Client: The target is large ribosomal subunit protein uL10, from the Bacteroidota/Chlorobiota group.

Target sequence: MITKQKKVEQVQKLVEKFKKVNSYYFVDFTGMNVESTLQFRRELKKNQMELKVAKNTLLERALAEAGNLPGLKDGFRGPTAVIFGYGDPIAPAKVLKERIEKFQQPVFKGAVVEGVVYGADQLTTLASLPSKSDIIASILGSLNAPISGVVGAINAVIRDLAYVIEEVAKKNSK

Starting minibinder: SGLSPEERARRKMRRNGMKIVKEARKAKKKVEEGKVSEAEMRSIRRTLRKSKKSIMGASFMEDVVDFIFLLHIAKKELKAVL

Here is the predicted structure of the unmutated complex.
């Protein structure tokens, strides 16, 4: 049985981690044996990521205390581990997608990426987003000066978004 | 004791990016339900225009990259209903 002081310490550690990251991922690790779990933890560590197992009530408290951060879309149900990504916000999605394709474990439960909540069925969508390093590389790959590269990258995305907005508007009309 | 002008600009850029994502998700949901999303599309266009002006005025590279990332999220949401 965890003492009240140990629960406070666990929540405080989780709060610190939630405040430090812009993305976090929730998984169910049921059915993973000790060896698979250790291998997974090592893989995560190599990618500037960390797995923490905590009771759902402690996760809820930590999210609330860290600034009312969002959690799982439909609430925390069943065993939950959180993956903290200290690097690129999409890197955990790519690592998870590859591992789940190979081992069918762990089970993805959802994620919060840059404050945007994703459900269990959206891992592939998350993994398809460009990483921040991809965006930086696109800016630096411009033949123009760095400021022109930034303007060009912004204009390209705005133009693409404007086109998509127009196509959605046309679909709504007819 | 308040936020510097630079920090205010950073927070505004992030809020604008998040607003665009929210409006895109709302628009996607309306389209999936067969509803009209004109208001959300108008809000996205207005927010993009404001943000483009702000970015052109000089911003930190990291904040621009974060904003571009949020635009990619919004684009992905809207493309899902095309």
């Amino acid at each position: 049985m965890i003492t009240k002081q140990k629960k406070v310490e666990q929540v405080q550690k989780l709060v610190e981690k939630f405040k430090k990251v812009n993305s976090y991922y929730f998984v169910d690790f049921t059915g993973m044996n000790v060896e698979s779990t250790l291998q997974f933890r090592r893989e995560l560590k190599k990618n500037q990521m960390e797995l923490k197992v905590a009771k759902n009530t402690l996760l809820e408290r930590a999210l609330a205390e860290a600034g009312n951060l969002p959690g799982l879309k439909d609430g925390f149900r069943g065993p939950t581990a959180v993956i903290f990504g200290y690097g690129d916000p999409i890197a955990p999605a790519k690592v998870l997608k590859e591992r789940i394709e190979k081992f069918q474990q762990p089970v993805f439960k959802g994620a919060v990426v840059e404050g945007v909540v994703y459900g269990a069925d959206q891992l592939t969508t998350l993994a398809s987003l460009p990483s921040k390093s991809d965006i930086i590389a696109s800016i630096l790959g411009s033949l123009n000066a760095p400021i022109s590269g930034v303007v060009g990258a912004i204009n390209a995305v705005i133009r693409d978004l404007a086109y998509v907005i127009e196509e959605v508007a046309k679909k709504n009309s007819k | 004791s308040g936020l510097s002008p630079e920090e205010r600009a950073r927070r505004k850029m992030r809020r604008n990016g998040m607003k665009i994502v929210k409006e895109a998700r709302k628009a996607k949901k309306k389209v999936e339900e067969g509803k009209v999303s004109e208001a959300e599309m108008r809000s996205i266009r207005r927010t993009l225009r404001k943000s483009k002006k702000s970015i052109m005025g000089a911003s930190f590279m990291e904040d621009v990259v974060d904003f571009i990332f949020l635009l990619h999220i919004a684009k992905k949401e809207l493309k899902a209903v095309l």

Consultant: All structures and binding effects here are computed predictions, not measurements.

Client: M13K/N16D/E40L/K76A replaces three residues without steady target contacts, plus helix 3's K76, which touches target T125, S128 and L129. This would impair predicted recognition. True?

Consultant: Not true; predicted recognition improves greatly, making this the parent. The pose shifts: D16 meets target I147, L40 meets V116, and A76 only grazes the target. Leucine plausibly suits that nonpolar valine, but no mutation is isolated.

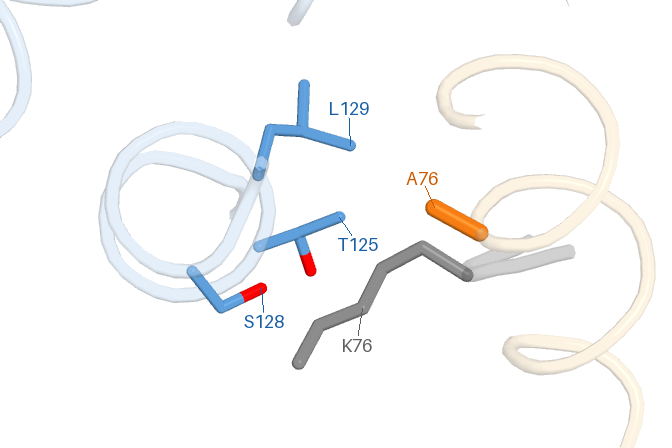
K76A by target T125, S128 and L129, with the old side chain gray, the new orange and the target blue. Only one of the repeated predictions is pictured each time, with dashes for its possible hydrogen bonds; the text goes by what most predictions agree on, which may be fewer bonds.

Client: Helix 2's K53 has no steady partner; helix 3's H72 touches target P130 and V157. Is K53E/H72F a poorer predicted binder than the parent?

Consultant: No, about equivalent in prediction, so the parent stays. F72 keeps both contacts and adds target I135, suggesting room for another ring without clear benefit.

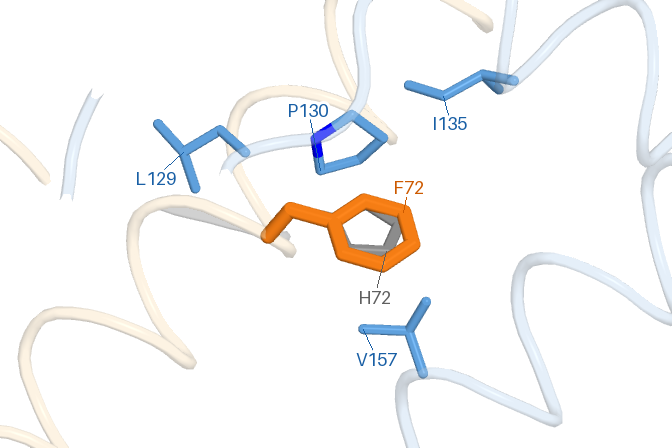
H72F by target L129, P130, I135 and V157.

Client: In helix 3, L71 touches target V157 and K75 forms a salt bridge with target D160. How does binding shift, if at all, with L71Q/K75V?

Consultant: Predicted binding shifts upward, and this becomes the parent. In an altered pose, both residues keep their neighbors and reach target L161. Packing there may offset the lost salt bridge.

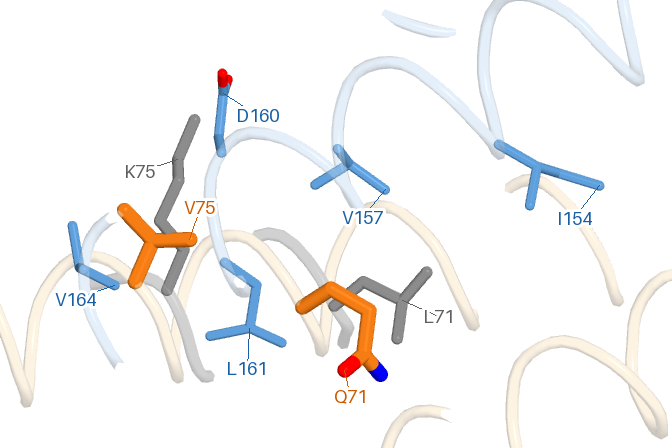
L71Q/K75V by target I154, V157, D160, L161 and V164.

Client: Helix 2's K52 hydrogen-bonds to target N155 and touches I158; helix 3's V65 meets target K132, I135 and I136. K52Y/V65F would impair predicted recognition. True?

Consultant: True, predicted recognition suffers greatly. Y52 adds target I154, while F65 trades target K132 and I135 for I139. Binder I55 and F69 lose contacts, so the rings may crowd their neighbors.

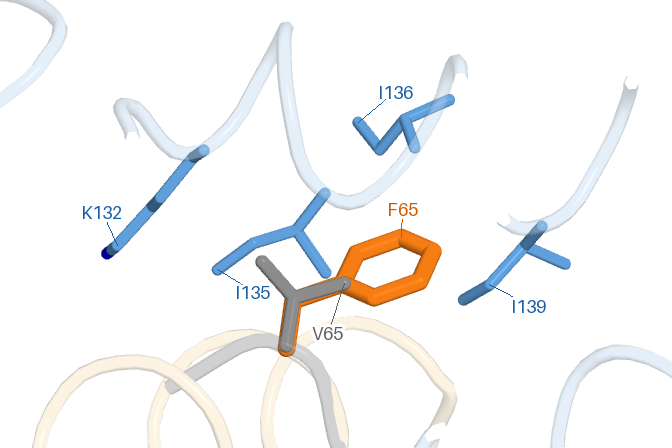
V65F by target K132, I135, I136 and I139.

Client: Is P5E/K52E/D66H/H72Q a poorer predicted binder? P5 has no steady partner, helix 3's D66 pairs with target K132, and K52 and H72 sit as before.

Consultant: Yes, it is predicted to be poorer. H66 moves to target E114, E52 loses the hydrogen bond to target N155, and Q72 loses target V157. Those losses may contribute.

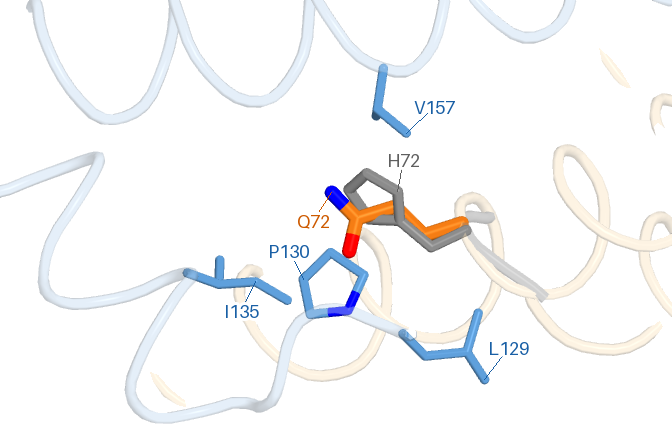
H72Q by target L129, P130, I135 and V157.

Client: How does binding shift with L48M/K52E/Q71L/H72K? Helix 2's L48 touches target I158, L161 and A162; the others hold the contacts described.

Consultant: Predicted binding falls sharply. On the target, M48 loses I158, E52 loses N155, L71 loses L161, and K72 swaps V157 for I135. Thinner contact along that target helix is a likely cause.

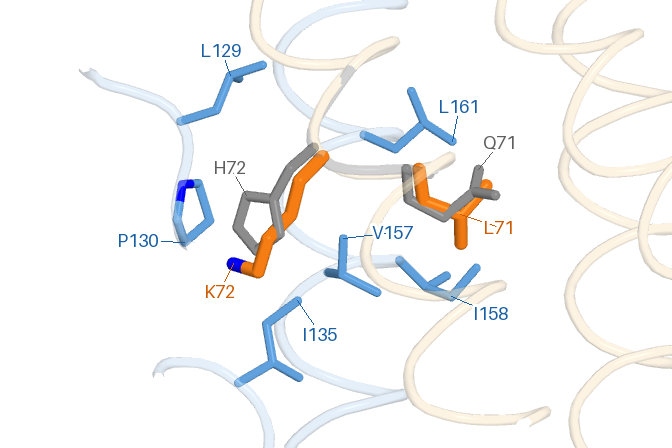
Q71L/H72K by target L129, P130, I135, V157, I158 and L161.

Client: Loop residue M56 touches target V151 and I154; terminal L82 touches target V164, E167 and V168. M56F/L82V would impair predicted recognition. True?

Consultant: True, severely, and no reliable complex is predicted. A rigid ring may fit worse than flexible methionine, or valine may lack leucine's reach.

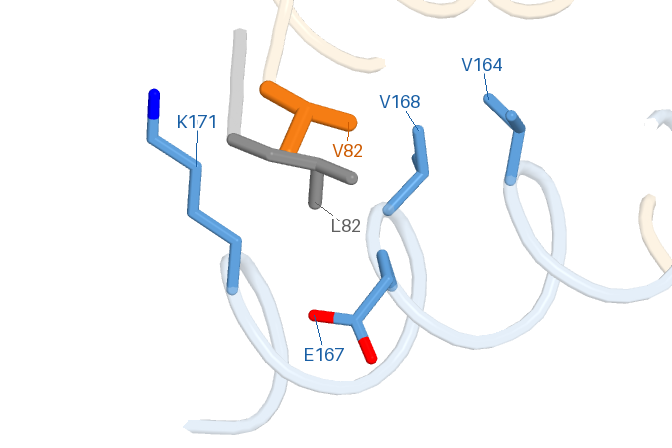
L82V by target V164, E167, V168 and K171.

Client: D66 pairs with target K132, and V75 rests against target D160 and L161. Is D66W/V75F a poorer predicted binder?

Consultant: Yes, far poorer in prediction, with its placement uncertain. Two large aromatics may overfill helix 3's contact face.

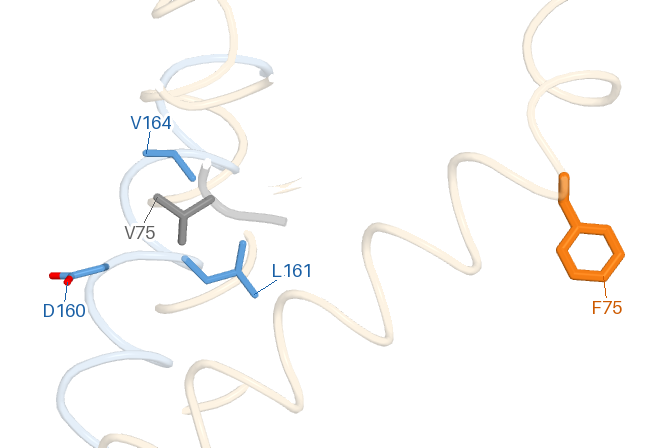
V75F laid onto the parent's pose, by target D160, L161 and V164.

Client: How does binding shift with M18L/E77P/L78P/L82R? On the target, M18 grazes E114 and V116, E77 grazes Y118, and L78 and L82 cover the V164 to V168 stretch.

Consultant: Predicted binding drops steeply, leaving no trustworthy pose. Proline lacks the backbone hydrogen that helices bond through, so two together probably disrupt helix 3.

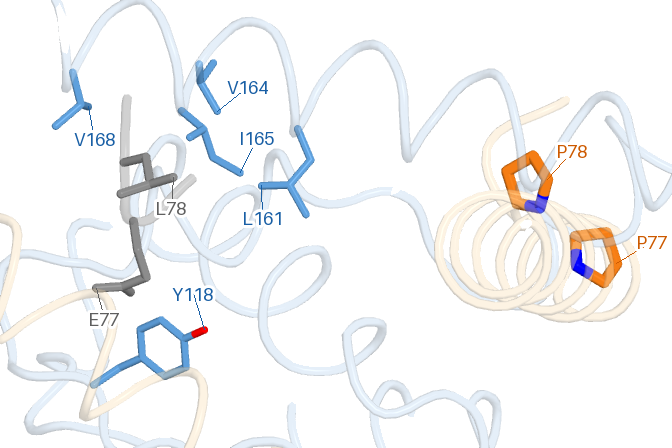
E77P/L78P laid onto the parent's pose, by target Y118, L161, V164, I165 and V168.

Client: M56 touches target V151 and I154; helix 3's M61 touches target I139 and V150. M56F/M61F would impair predicted recognition. True?

Consultant: True, predicted recognition is much worse, and the pose is unresolved. Both positions stay hydrophobic, so shape may matter more than greasiness.

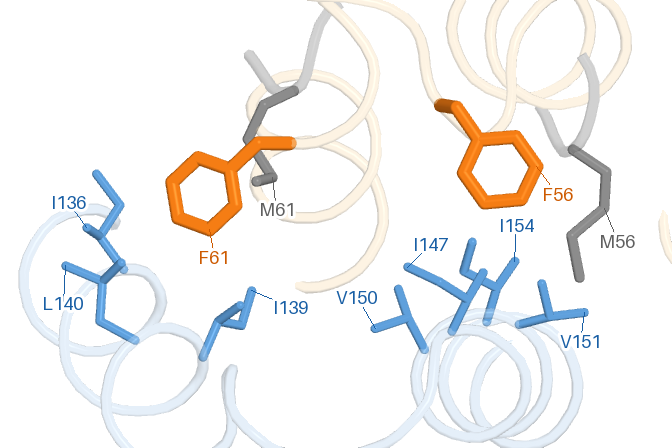
M56F/M61F by target I136, I139, L140, I147, V150, V151 and I154.

Client: Helix 1's R14 forms a salt bridge with target E114, and M56 lies on that same nonpolar patch. Is R14N/M56H a poorer predicted binder?

Consultant: Yes, much poorer, with no dependable arrangement predicted. Removing the charge or putting polar histidine against hydrocarbon could each be responsible.

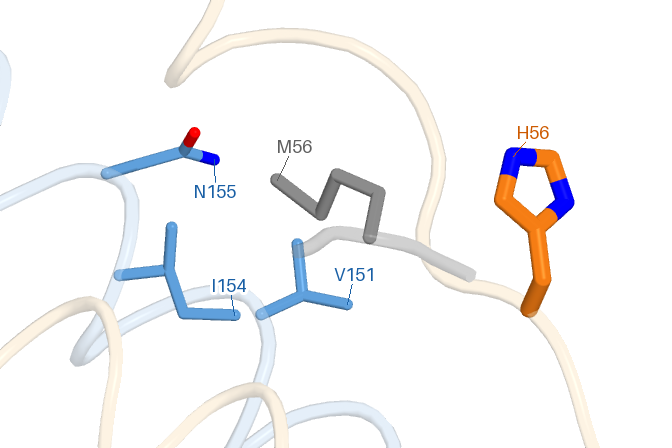
M56H laid onto the parent's pose, by target V151, I154 and N155.

Client: K52 contacts target N155 and I158; helix 3's I73 only brushes target V116, Y118 and L129. Can you tell me how binding shifts with K52R/I73M?

Consultant: Predicted binding rises, giving a new parent. R52 preserves lysine's contacts, while M73 settles against target V113, E114, V116 and Y118. Methionine's longer reach may help, though arginine could contribute too.

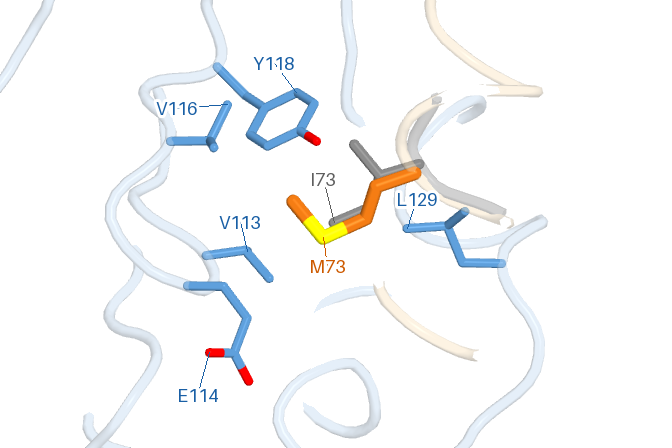
I73M by target V113, E114, V116, Y118 and L129.

Client: On the target, helix 1's R25 contacts V116 and the V117 backbone, V31 meets N172, R52 holds N155 and I158, and L82 touches E167 and V168. R25I/V31H/R52V/L82R would impair predicted recognition. True?

Consultant: True, the predicted loss is large, and no credible pose emerges. Isoleucine and valine cannot replace the arginines' hydrogen bonds, which may partly explain it.

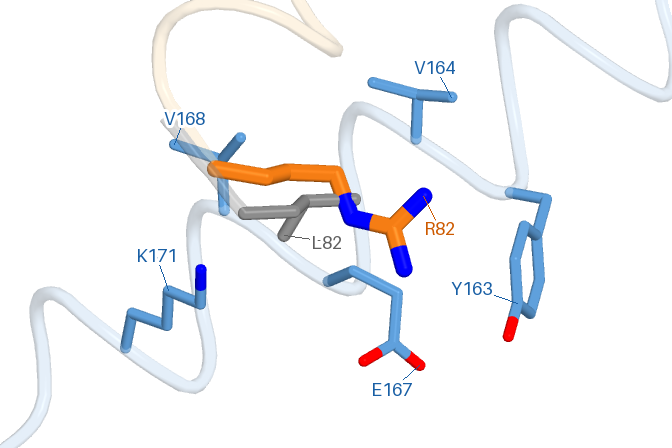
L82R by target Y163, V164, E167, V168 and K171.

Client: Is R25L/K28R/D66F/Q71R a poorer predicted binder? R25 sits as before, K28 skims target Q122, D66 pairs with target K132, and Q71 touches target V157.

Consultant: Yes, it is predicted to be far poorer, without a settled pose. Lost polar contacts, or a new charge beside nonpolar target V157, might be the cause.

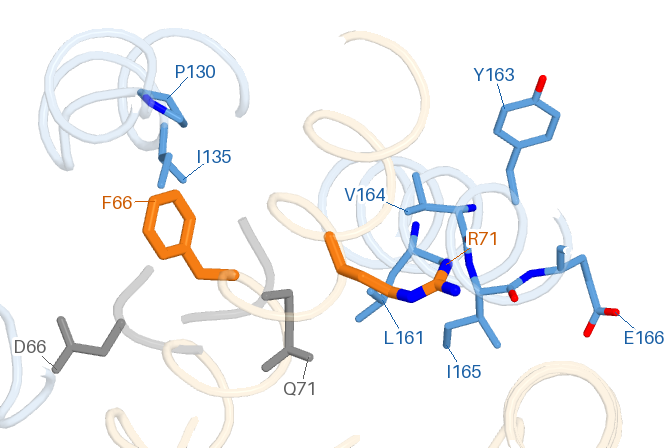
D66F/Q71R laid onto the parent's pose, by target P130, I135, L161, Y163, V164, I165 and E166.

Client: Neither helix 1's R11 nor helix 2's K53 steadily touches the target. How does binding shift with R11E/K53R?

Consultant: Predicted binding shifts far downward. Neither replacement finds a partner, and binder F69 loses target I135. The contacts don't explain so large a drop.

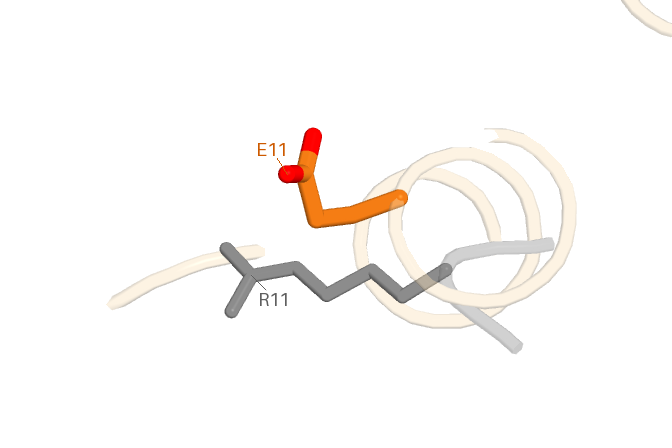
R11E, with no target residue near enough to draw.

Client: D66 pairs with target K132; V81, ending helix 3, makes a backbone hydrogen bond to target K171. D66H/V81R would impair predicted recognition. True?

Consultant: Not true; predicted recognition improves, and this becomes the parent. H66 hydrogen-bonds to target E114 and still touches K132, while R81 adds target V168, though binder F69 loses some packing. Removing an acid near E114 may help, but D66H also appears in a losing round, so its share is uncertain.

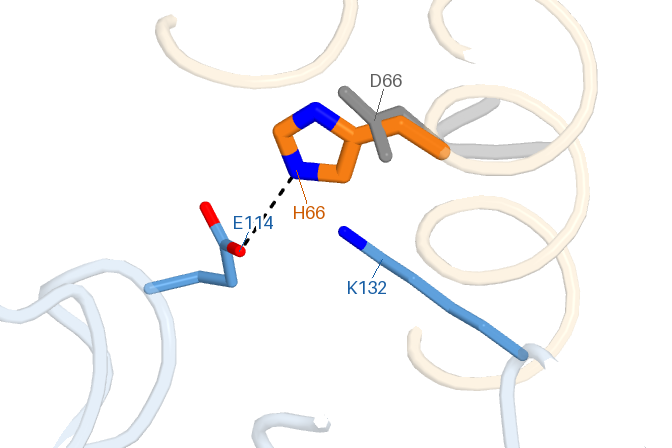
D66H by target E114 and K132.

Client: Helix 2's S43 hydrogen-bonds to target E114's backbone; A76 grazes target T125 and L129. Is S43A/A76P a poorer predicted binder?

Consultant: Yes, far poorer, and its predicted placement is unreliable. Alanine removes the bonding hydroxyl, and proline may kink helix 3.

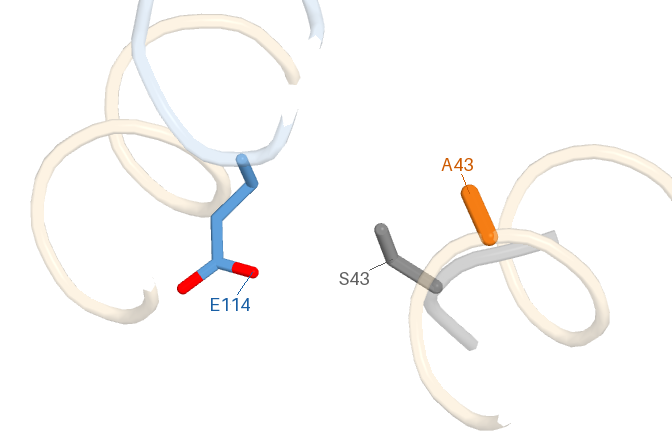
S43A laid onto the parent's pose, by target E114.

Client: Helix 1's I20 touches target I147 and V150; helix 3's F69 nestles among target P89, I90, V113 and L129. How does binding shift with I20Y/F69R?

Consultant: Predicted binding shifts downward. Y20 trades target I147 for I154, and R69 keeps only target P89 and I90. That hydrophobic pocket probably suits a ring better than a charge.

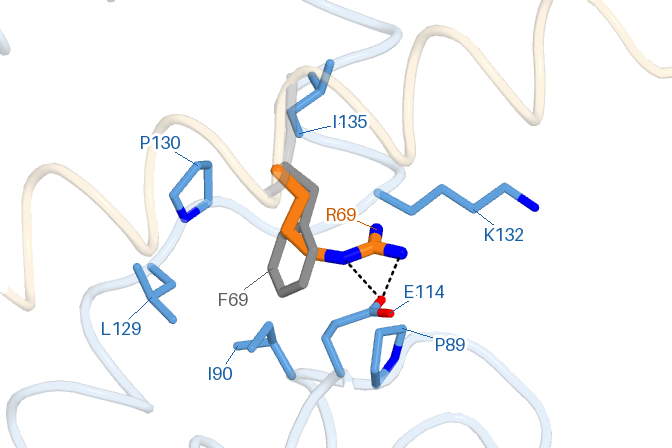
F69R by target P89, I90, E114, L129, P130, K132 and I135.

Client: Which design is best overall?

Consultant: The one carrying M13K/N16D/E40L/K52R/D66H/L71Q/I73M/K75V/K76A/V81R. It is predicted to bind far better than the start, with a confidently modelled interface.

Its sequence: SGLSPEERARRKKRRDGMKIVKEARKAKKKVEEGKVSEALMRSIRRTLRKSRKSIMGASFMEDVVHFIFLQHMAVAELKARL

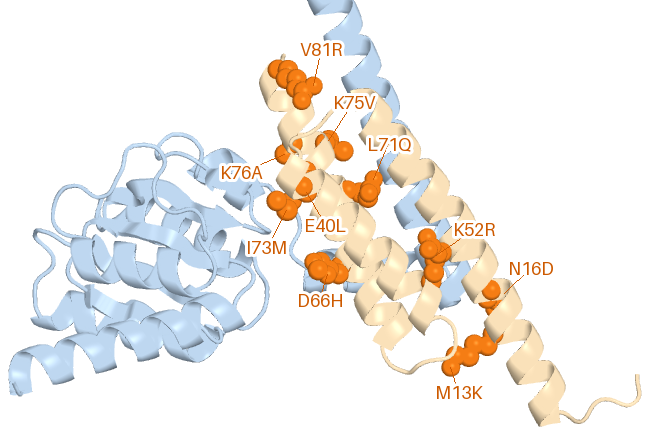
The final complex, target pale blue and binder pale orange, with mutated side chains as orange spheres.

Client: What does this target want from a binder?

Consultant: The predictions favor a largely nonpolar face on helix 3: compact V65 and I68 against target I135, aromatic F69 by target P89 and I90, flexible M73 across target V113 to Y118, and V75, L78 and terminal L82 along target L161 to V168. They accommodate polar H66, Q71 and R81, with L40 and S43 supporting from helix 2.

They also favor lysine or arginine at binder position 52 and methionine at 56, although neither shows a steady contact in the final model. They disfavor prolines in helix 3, charge at 69, and bulky aromatics at 56, 61, 65, 66 or 75. Because mutations come in groups, each preference remains an inference.